# Shaping a minibinder to an acidic surface

The surface this binder covers, on a tRNA adenosine deaminase-associated protein from Thermus, is rich in glutamate. Its helices present a pair of leucines among the acidic side chains, with strands and loops alongside. The 65-residue minibinder lay across it using its second and third helices. All structures and outcomes described here were predicted by computation, and none was measured.

Target sequence: MVRSFLSFHVQAPLEAVAAWAEGRTGGTGVYLVPDPPWTSLYHEALEAEEDEEAIRAFLRELSRLGRALAFMVLGEEDLLFLLAEGGEVQAELRAGPELGEALKAPADLAPLLTRAQALPPEHAVRALAARFGLHPDHALLGFLDLLEAEEEGDLPEEVIYLE

Starting binder: MTVQEQHDAAYAAATDYDEIKAVLQSGYELKLAYSGNPEAVTFFRAKHKEVFKQLVAVARERRNR

Predicted complex (target, then binder):
Amino acid sequence: MVRSFLSFHVQAPLEAVAAWAEGRTGGTGVYLVPDPPWTSLYHEALEAEEDEEAIRAFLRELSRLGRALAFMVLGEEDLLFLLAEGGEVQAELRAGPELGEALKAPADLAPLLTRAQALPPEHAVRALAARFGLHPDHALLGFLDLLEAEEEGDLPEEVIYLE
Amino acid sequence: MTVQEQHDAAYAAATDYDEIKAVLQSGYELKLAYSGNPEAVTFFRAKHKEVFKQLVAVARERRNR
Repeated sequence: MVRSFLSFHVQAPLEAVAAWAEGRTGGTGVYLVPDPPWTSLYHEALEAEEDEEAIRAFLRELSRLGRALAFMVLGEEDLLFLLAEGGEVQAELRAGPELGEALKAPADLAPLLTRAQALPPEHAVRALAARFGLHPDHALLGFLDLLEAEEEGDLPEEVIYLE
Repeated sequence: MTVQEQHDAAYAAATDYDEIKAVLQSGYELKLAYSGNPEAVTFFRAKHKEVFKQLVAVARERRNR
């Protein structure tokens, strides 16, 4: 089974992220999952479209609230990782047949991103999430996973859905 | 019958959440398998977006019954 997902994470309180997101959804669904100090965000349209420039733009704006991460995995083969802070992308790792290869990192992250580039995407996401103190399971989810959890009655009460 | 046509037939036949999810997943596998063919990649990328939206719509329709 081929797995694809897109997740965003920002070091900001759930309430701040929810207030920021109001009016920015454009009619698309968004789940917010608290995991202090992080809030995870799962975006219907961005996951559906897989548009790297739109993802990058969204992450930059989200990063004005705090340090922000994006993880995208396409078909267990392609990985995009972005780190942004203050509206600027600070680090990028891309790997795979569709996304190509790229690595941009400050010196303290370069060894980690180099190792992650050689890993299967799921393992890379887990290693990167752990380094940033983000729960790896939250990094490995996408919008469809939250939708499915809601359909199964498994969605925690603290999860916010915006439209 | 081309792989694009086979995929469209599978999508047209899919009616419930699980069937549409399976179409979504197989479409990505086909996009990777035919990655050297830009016409195929364009087709499967556009179809992914369409199938994804249908999957969400079917899930929401079930909740509202």

Each variant made one swap in the binder and was compared with the working design, the best sequence up to that point.

## 1. E29S

Binder E29, on helix 2, rested against target V2. Swapping it for serine left the modelled interface about as good as before, and the starting sequence remained the working design. S29 only grazed V2, while binder Y28 gained a hydrogen bond to target E50. The lost contact may have been minor, or offset by that gain.

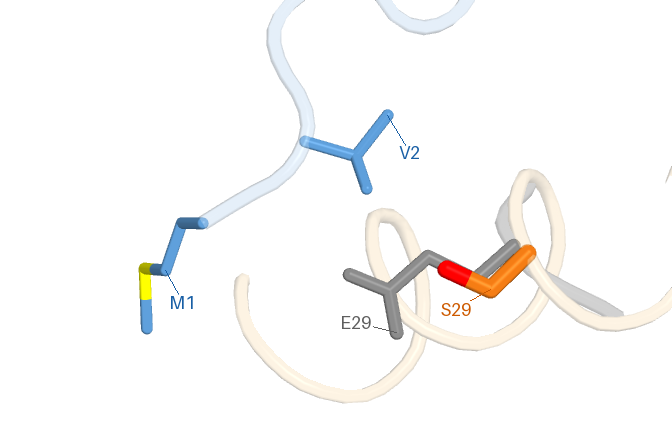
E29S beside target M1 and V2, with the old side chain in gray, the new one in orange and target residues in blue. The close-ups each come from a single predicted structure, whose polar contacts are dashed; a bond that most other predictions lack is treated as absent in the text.

## 2. L32H

Further along helix 2, L32 leaned on target E77. The predicted effect of histidine was neutral, and the swap was not kept. H32 made the same contact, suggesting that this spot did not need a purely hydrophobic side chain.

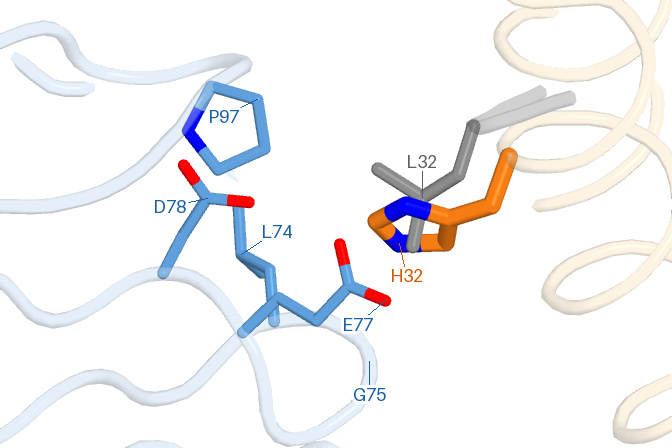
L32H with target L74, G75, E77, D78 and P97.

## 3. R62K

R62, near the end of helix 3, formed a salt bridge with target E151. Lysine performed about equally in silico, so arginine stayed. K62 kept the positive charge but scarcely reached E151, which implied that this bridge contributed little.

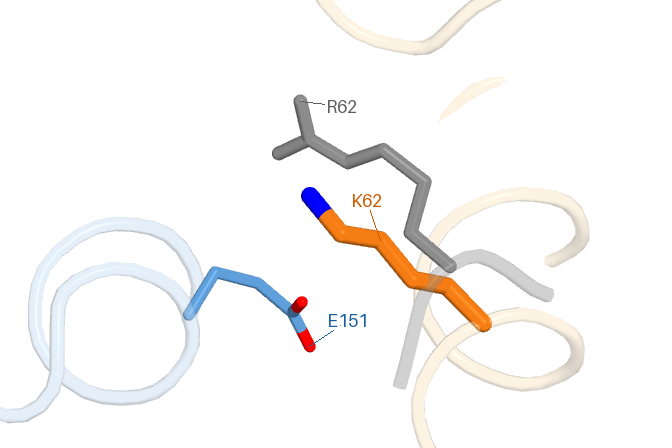
R62K next to target E151.

## 4. F52W

F52, midway along helix 3, nestled among target E44, E47, A48 and L144. The swap to tryptophan was computed to be unfavorable. W52 kept those partners and added target F143, but binder V56 lost touch with target E44. The larger ring may have gained its reach at the expense of the neighboring fit.

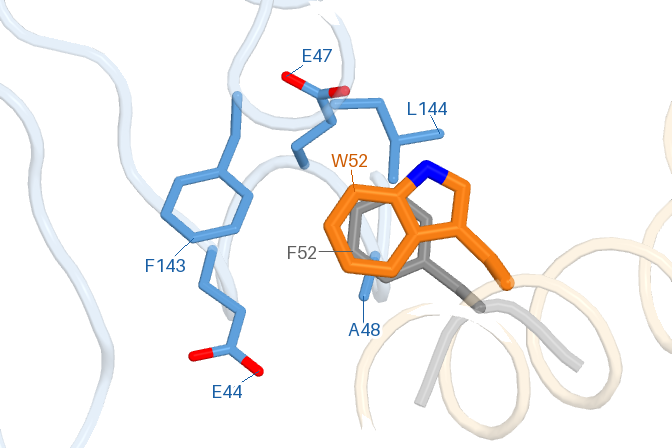
F52W among target E44, E47, A48, F143 and L144.

## 5. A59I

The small A59 on helix 3 touched target L147 and E151. With isoleucine there, the modelled interface improved, and this variant became the working design.

I59 also reached target E148, probably filling space that alanine had left open. Binder Y17 and Y28 gained hydrogen bonds to target E148 and E50, respectively, and binder S35 met target P97. These gains apparently outweighed the loss of binder V56's contact with target E44 and binder R60's bridge to target E163.

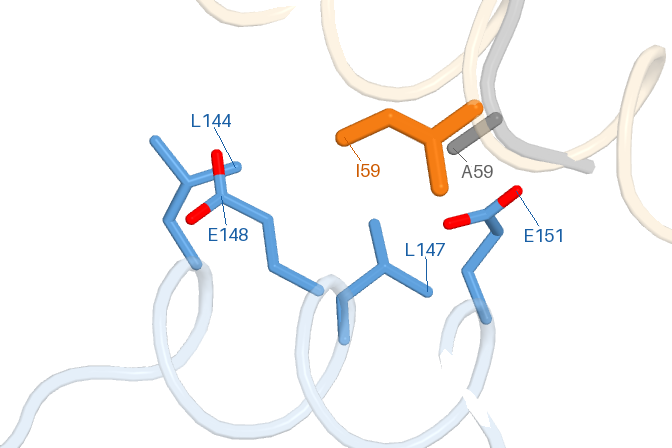
A59I with target L144, L147, E148 and E151.

## 6. R45P

R45, on helix 3, made a salt bridge with target E98. Proline was expected to hurt badly and was discarded. The binder could no longer be placed reliably on the target. Besides removing a charge, proline lacks the backbone NH that a helix uses for hydrogen bonding, so it may have distorted helix 3 itself.

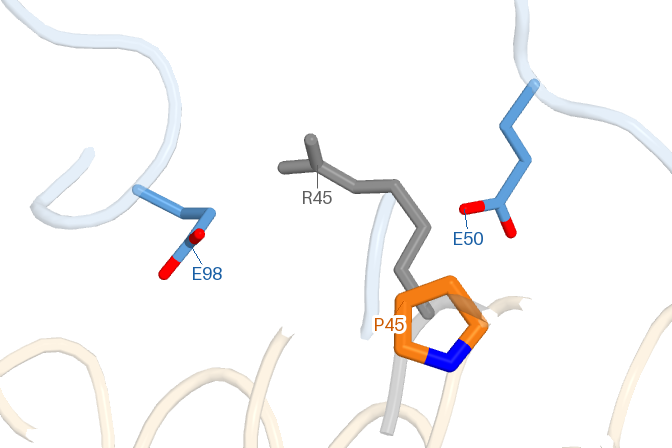
R45P near target E50 and E98.

## 7. V58A

V58, also on helix 3, had no lasting contact with the target. The alanine variant underperformed in silico. A58 likewise found no partner, and binder S35 slipped away from target P97. Direct contacts did not explain the result, though valine may have supported the binder's own fold.

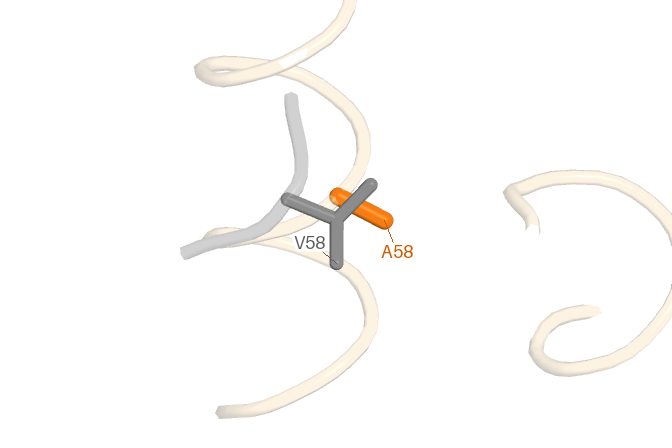
V58A, with no target residue close enough to be drawn.

## 8. I59V

In the working design, I59 lay against target L147, E148 and E151. Trimming it to valine had a negative predicted effect, so isoleucine stayed. Like alanine earlier, V59 missed E148. Contacts elsewhere were reshuffled, with binder Y28 losing its hydrogen bond to target E50. Both smaller residues seemed to underfill this site.

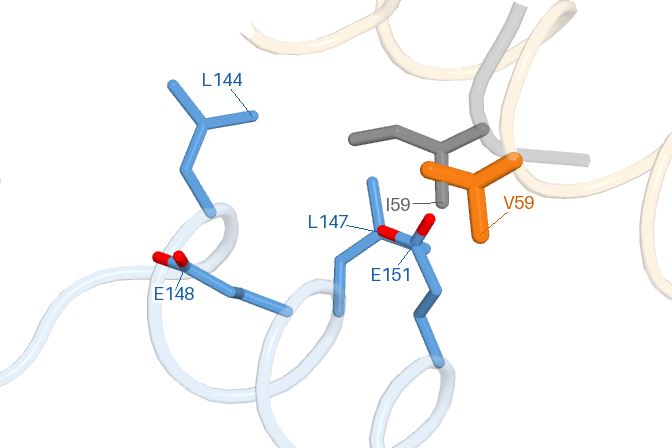
I59V with target L144, L147, E148 and E151.

## 9. R60L

R60, on helix 3, paired its charge with target E44 and hydrogen-bonded to target Y161. The modelled interface deteriorated sharply with leucine. L60 could make neither interaction and merely brushed target L147. The position appeared to need a long, charged side chain able to reach polar partners.

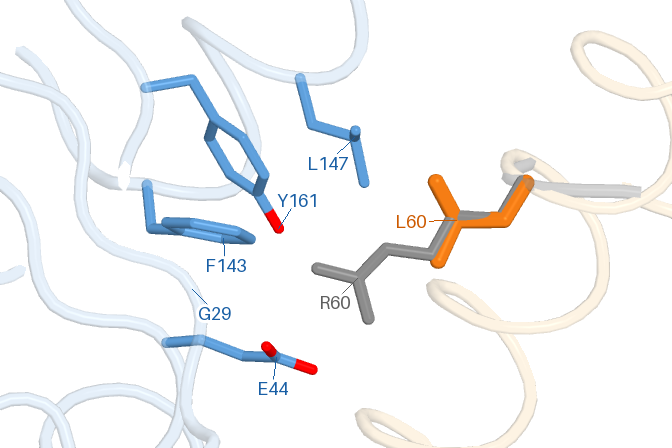
R60L with target G29, E44, F143, L147 and Y161.

## 10. R63H

Near the binder's C-terminus, R63 lay along target E150 and E151, forming a salt bridge with E150. Histidine was computed to be unfavorable. H63 still touched both glutamates but made no bridge, probably because histidine is shorter and mostly uncharged at neutral pH.

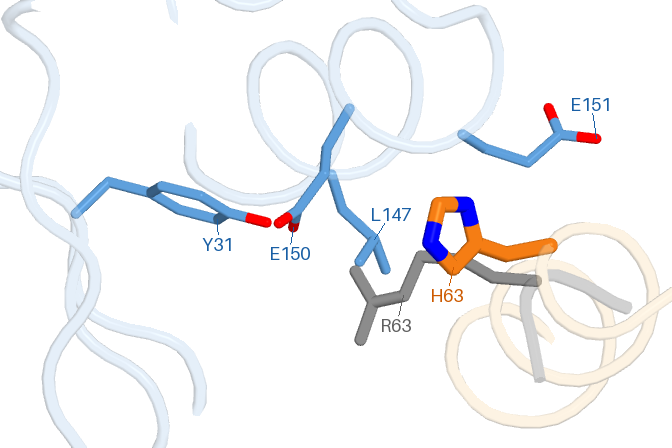
R63H with target Y31, L147, E150 and E151.

## 11. R63E

The same arginine, still bridged to target E150 in the working design, was next swapped for glutamate. The predicted effect was strongly negative. E63 hydrogen-bonded to the backbone of target E151 but put its negative charge close to E150. Together with histidine, this suggested that losing the attraction was costly and introducing repulsion costlier still.

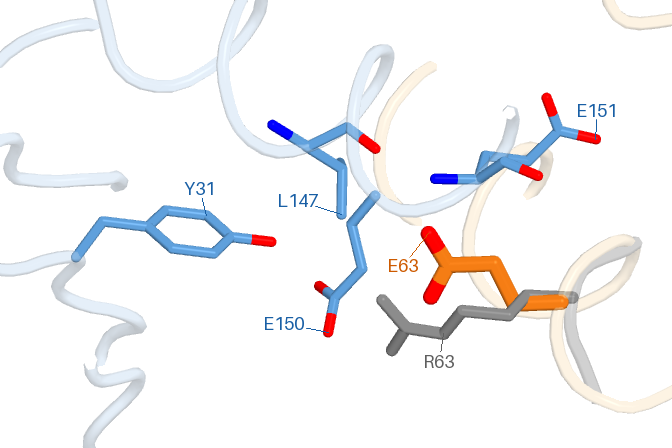
R63E with target Y31, L147, E150 and E151.

## 12. L24F

L24, on helix 2, only skimmed target L144. Phenylalanine was expected to hurt, and leucine was retained. F24 did settle against L144, and binder K53 gained a bridge to target E49, but binder H48 lost its hold on target A48 and E50. The added bulk may have nudged helix 3 out of place.

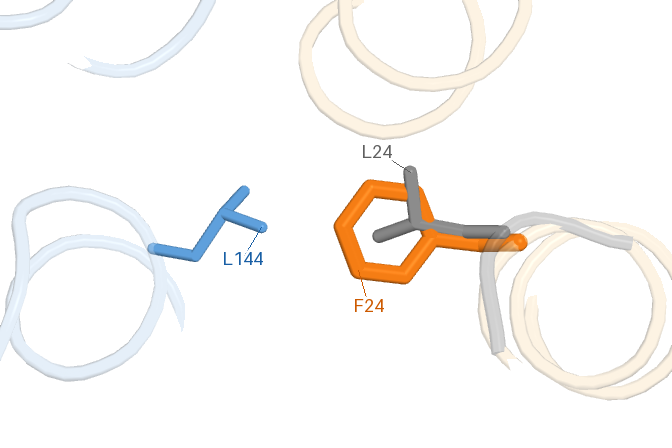
L24F beside target L144.

## 13. V56F

V56, on helix 3, now touched just target L147. The phenylalanine variant outperformed the working design in silico by a wide margin and replaced it, carrying A59I forward.

The binder shifted on the target, and F56 sat among target E44, E47, A48 and L144, the site F52 had occupied at the start. On helix 2, L24 and Q25 reached target V2 and M1, respectively, and K31 bridged to target E77, while Y28 gave up target S4, E50 and G75. The ring probably suited the nonpolar surface formed by alanine, leucine and the glutamates' carbon stems, though the new placement may have shared the credit.

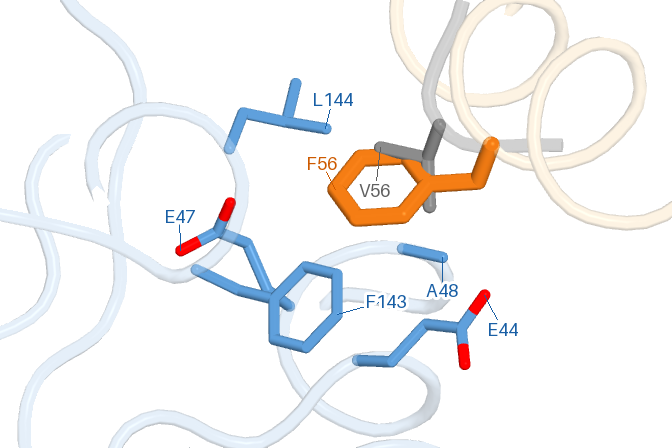
V56F among target E44, E47, A48, F143 and L144, with the old binder laid onto the new pose.

## 14. Y17Q

Y17, on helix 2, both rested against target E148 and hydrogen-bonded to it. Glutamine was computed to be highly unfavorable. Q17 hardly met E148, and binder L24 lost target V2. Although glutamine can form hydrogen bonds, it apparently lacked tyrosine's reach and broad, rigid surface.

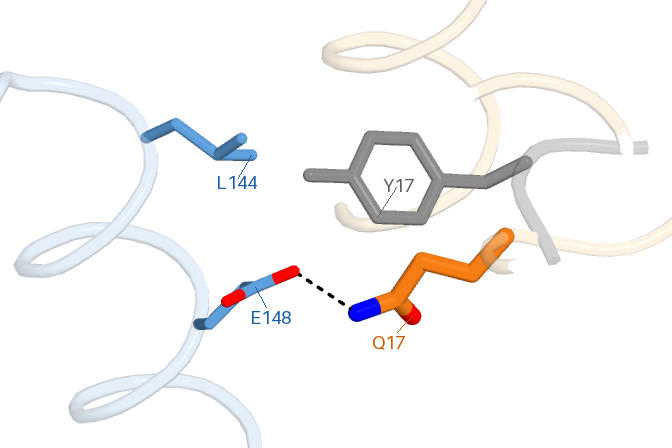
Y17Q near target L144 and E148.

## 15. F52Q

In the shifted pose, F52 pressed against target S4, E47 and L144. With glutamine, the modelled interface deteriorated severely. Q52 traded that packing for a hydrogen bond to the backbone of E47, and binder L55 also lost target L144. Given the tryptophan result, this position seemed to favor a hydrophobic ring of phenylalanine's size.

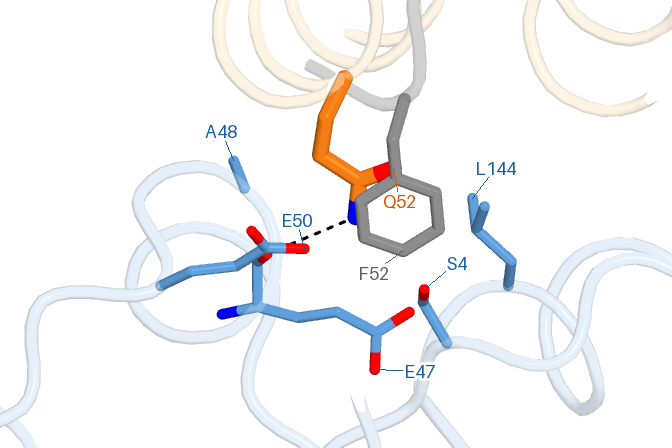
F52Q with target S4, E47, A48, E50 and L144.

## 16. Y17I

Y17, with its ring and hydroxyl engaging target E148, was swapped this time for isoleucine. The variant underperformed heavily in silico. I17 made only glancing contact with E148, the binder shifted, and its K31 and R45 lost their bridges to target E77. Neither a polar nor an aliphatic substitute sufficed, suggesting that tyrosine's combination of reach, ring and hydroxyl mattered.

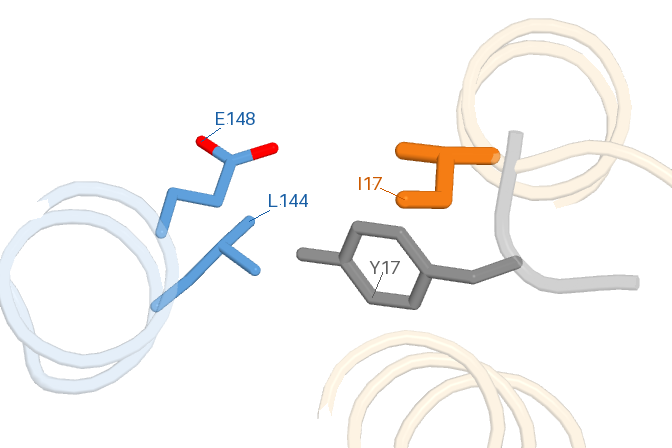
Y17I near target L144 and E148.

## What the target wants

The best design overall carried V56F and A59I, and its confidently modelled interface was predicted to be far better than the starting one.

Final binder: MTVQEQHDAAYAAATDYDEIKAVLQSGYELKLAYSGNPEAVTFFRAKHKEVFKQLFAVIRERRNR

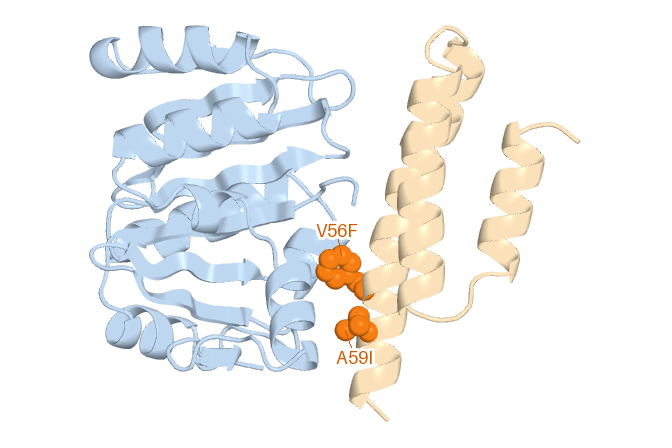
The final complex, with the target in pale blue, the binder in pale orange and the side chains that differ from the start as orange spheres.

The predictions favored a hydrophobic stripe along binder helix 3: phenylalanines at 52 and 56 around target E47 and L144, and isoleucine at 59 against target L147. Size mattered at each position, since growth was favorable at 56 and 59, while larger rings at 52 and 24 were not.

Around that stripe, they favored long side chains able to engage the target's glutamates: binder Y17 at E148, R60 at E44 and R63 at E150. Binder K21, K31, R45, K49 and K53 also formed salt bridges in the final model, though no variant isolated the value of their charges. Binder positions 29, 32 and 62 tolerated the swaps tried in the starting design.

The predictions argued against glutamine at 52, proline at 45, shorter side chains at 17, 58 or 59, and losing the positive charge at 60 or 63. Beside target E150, they particularly disfavored adding an acid to an already acidic surface.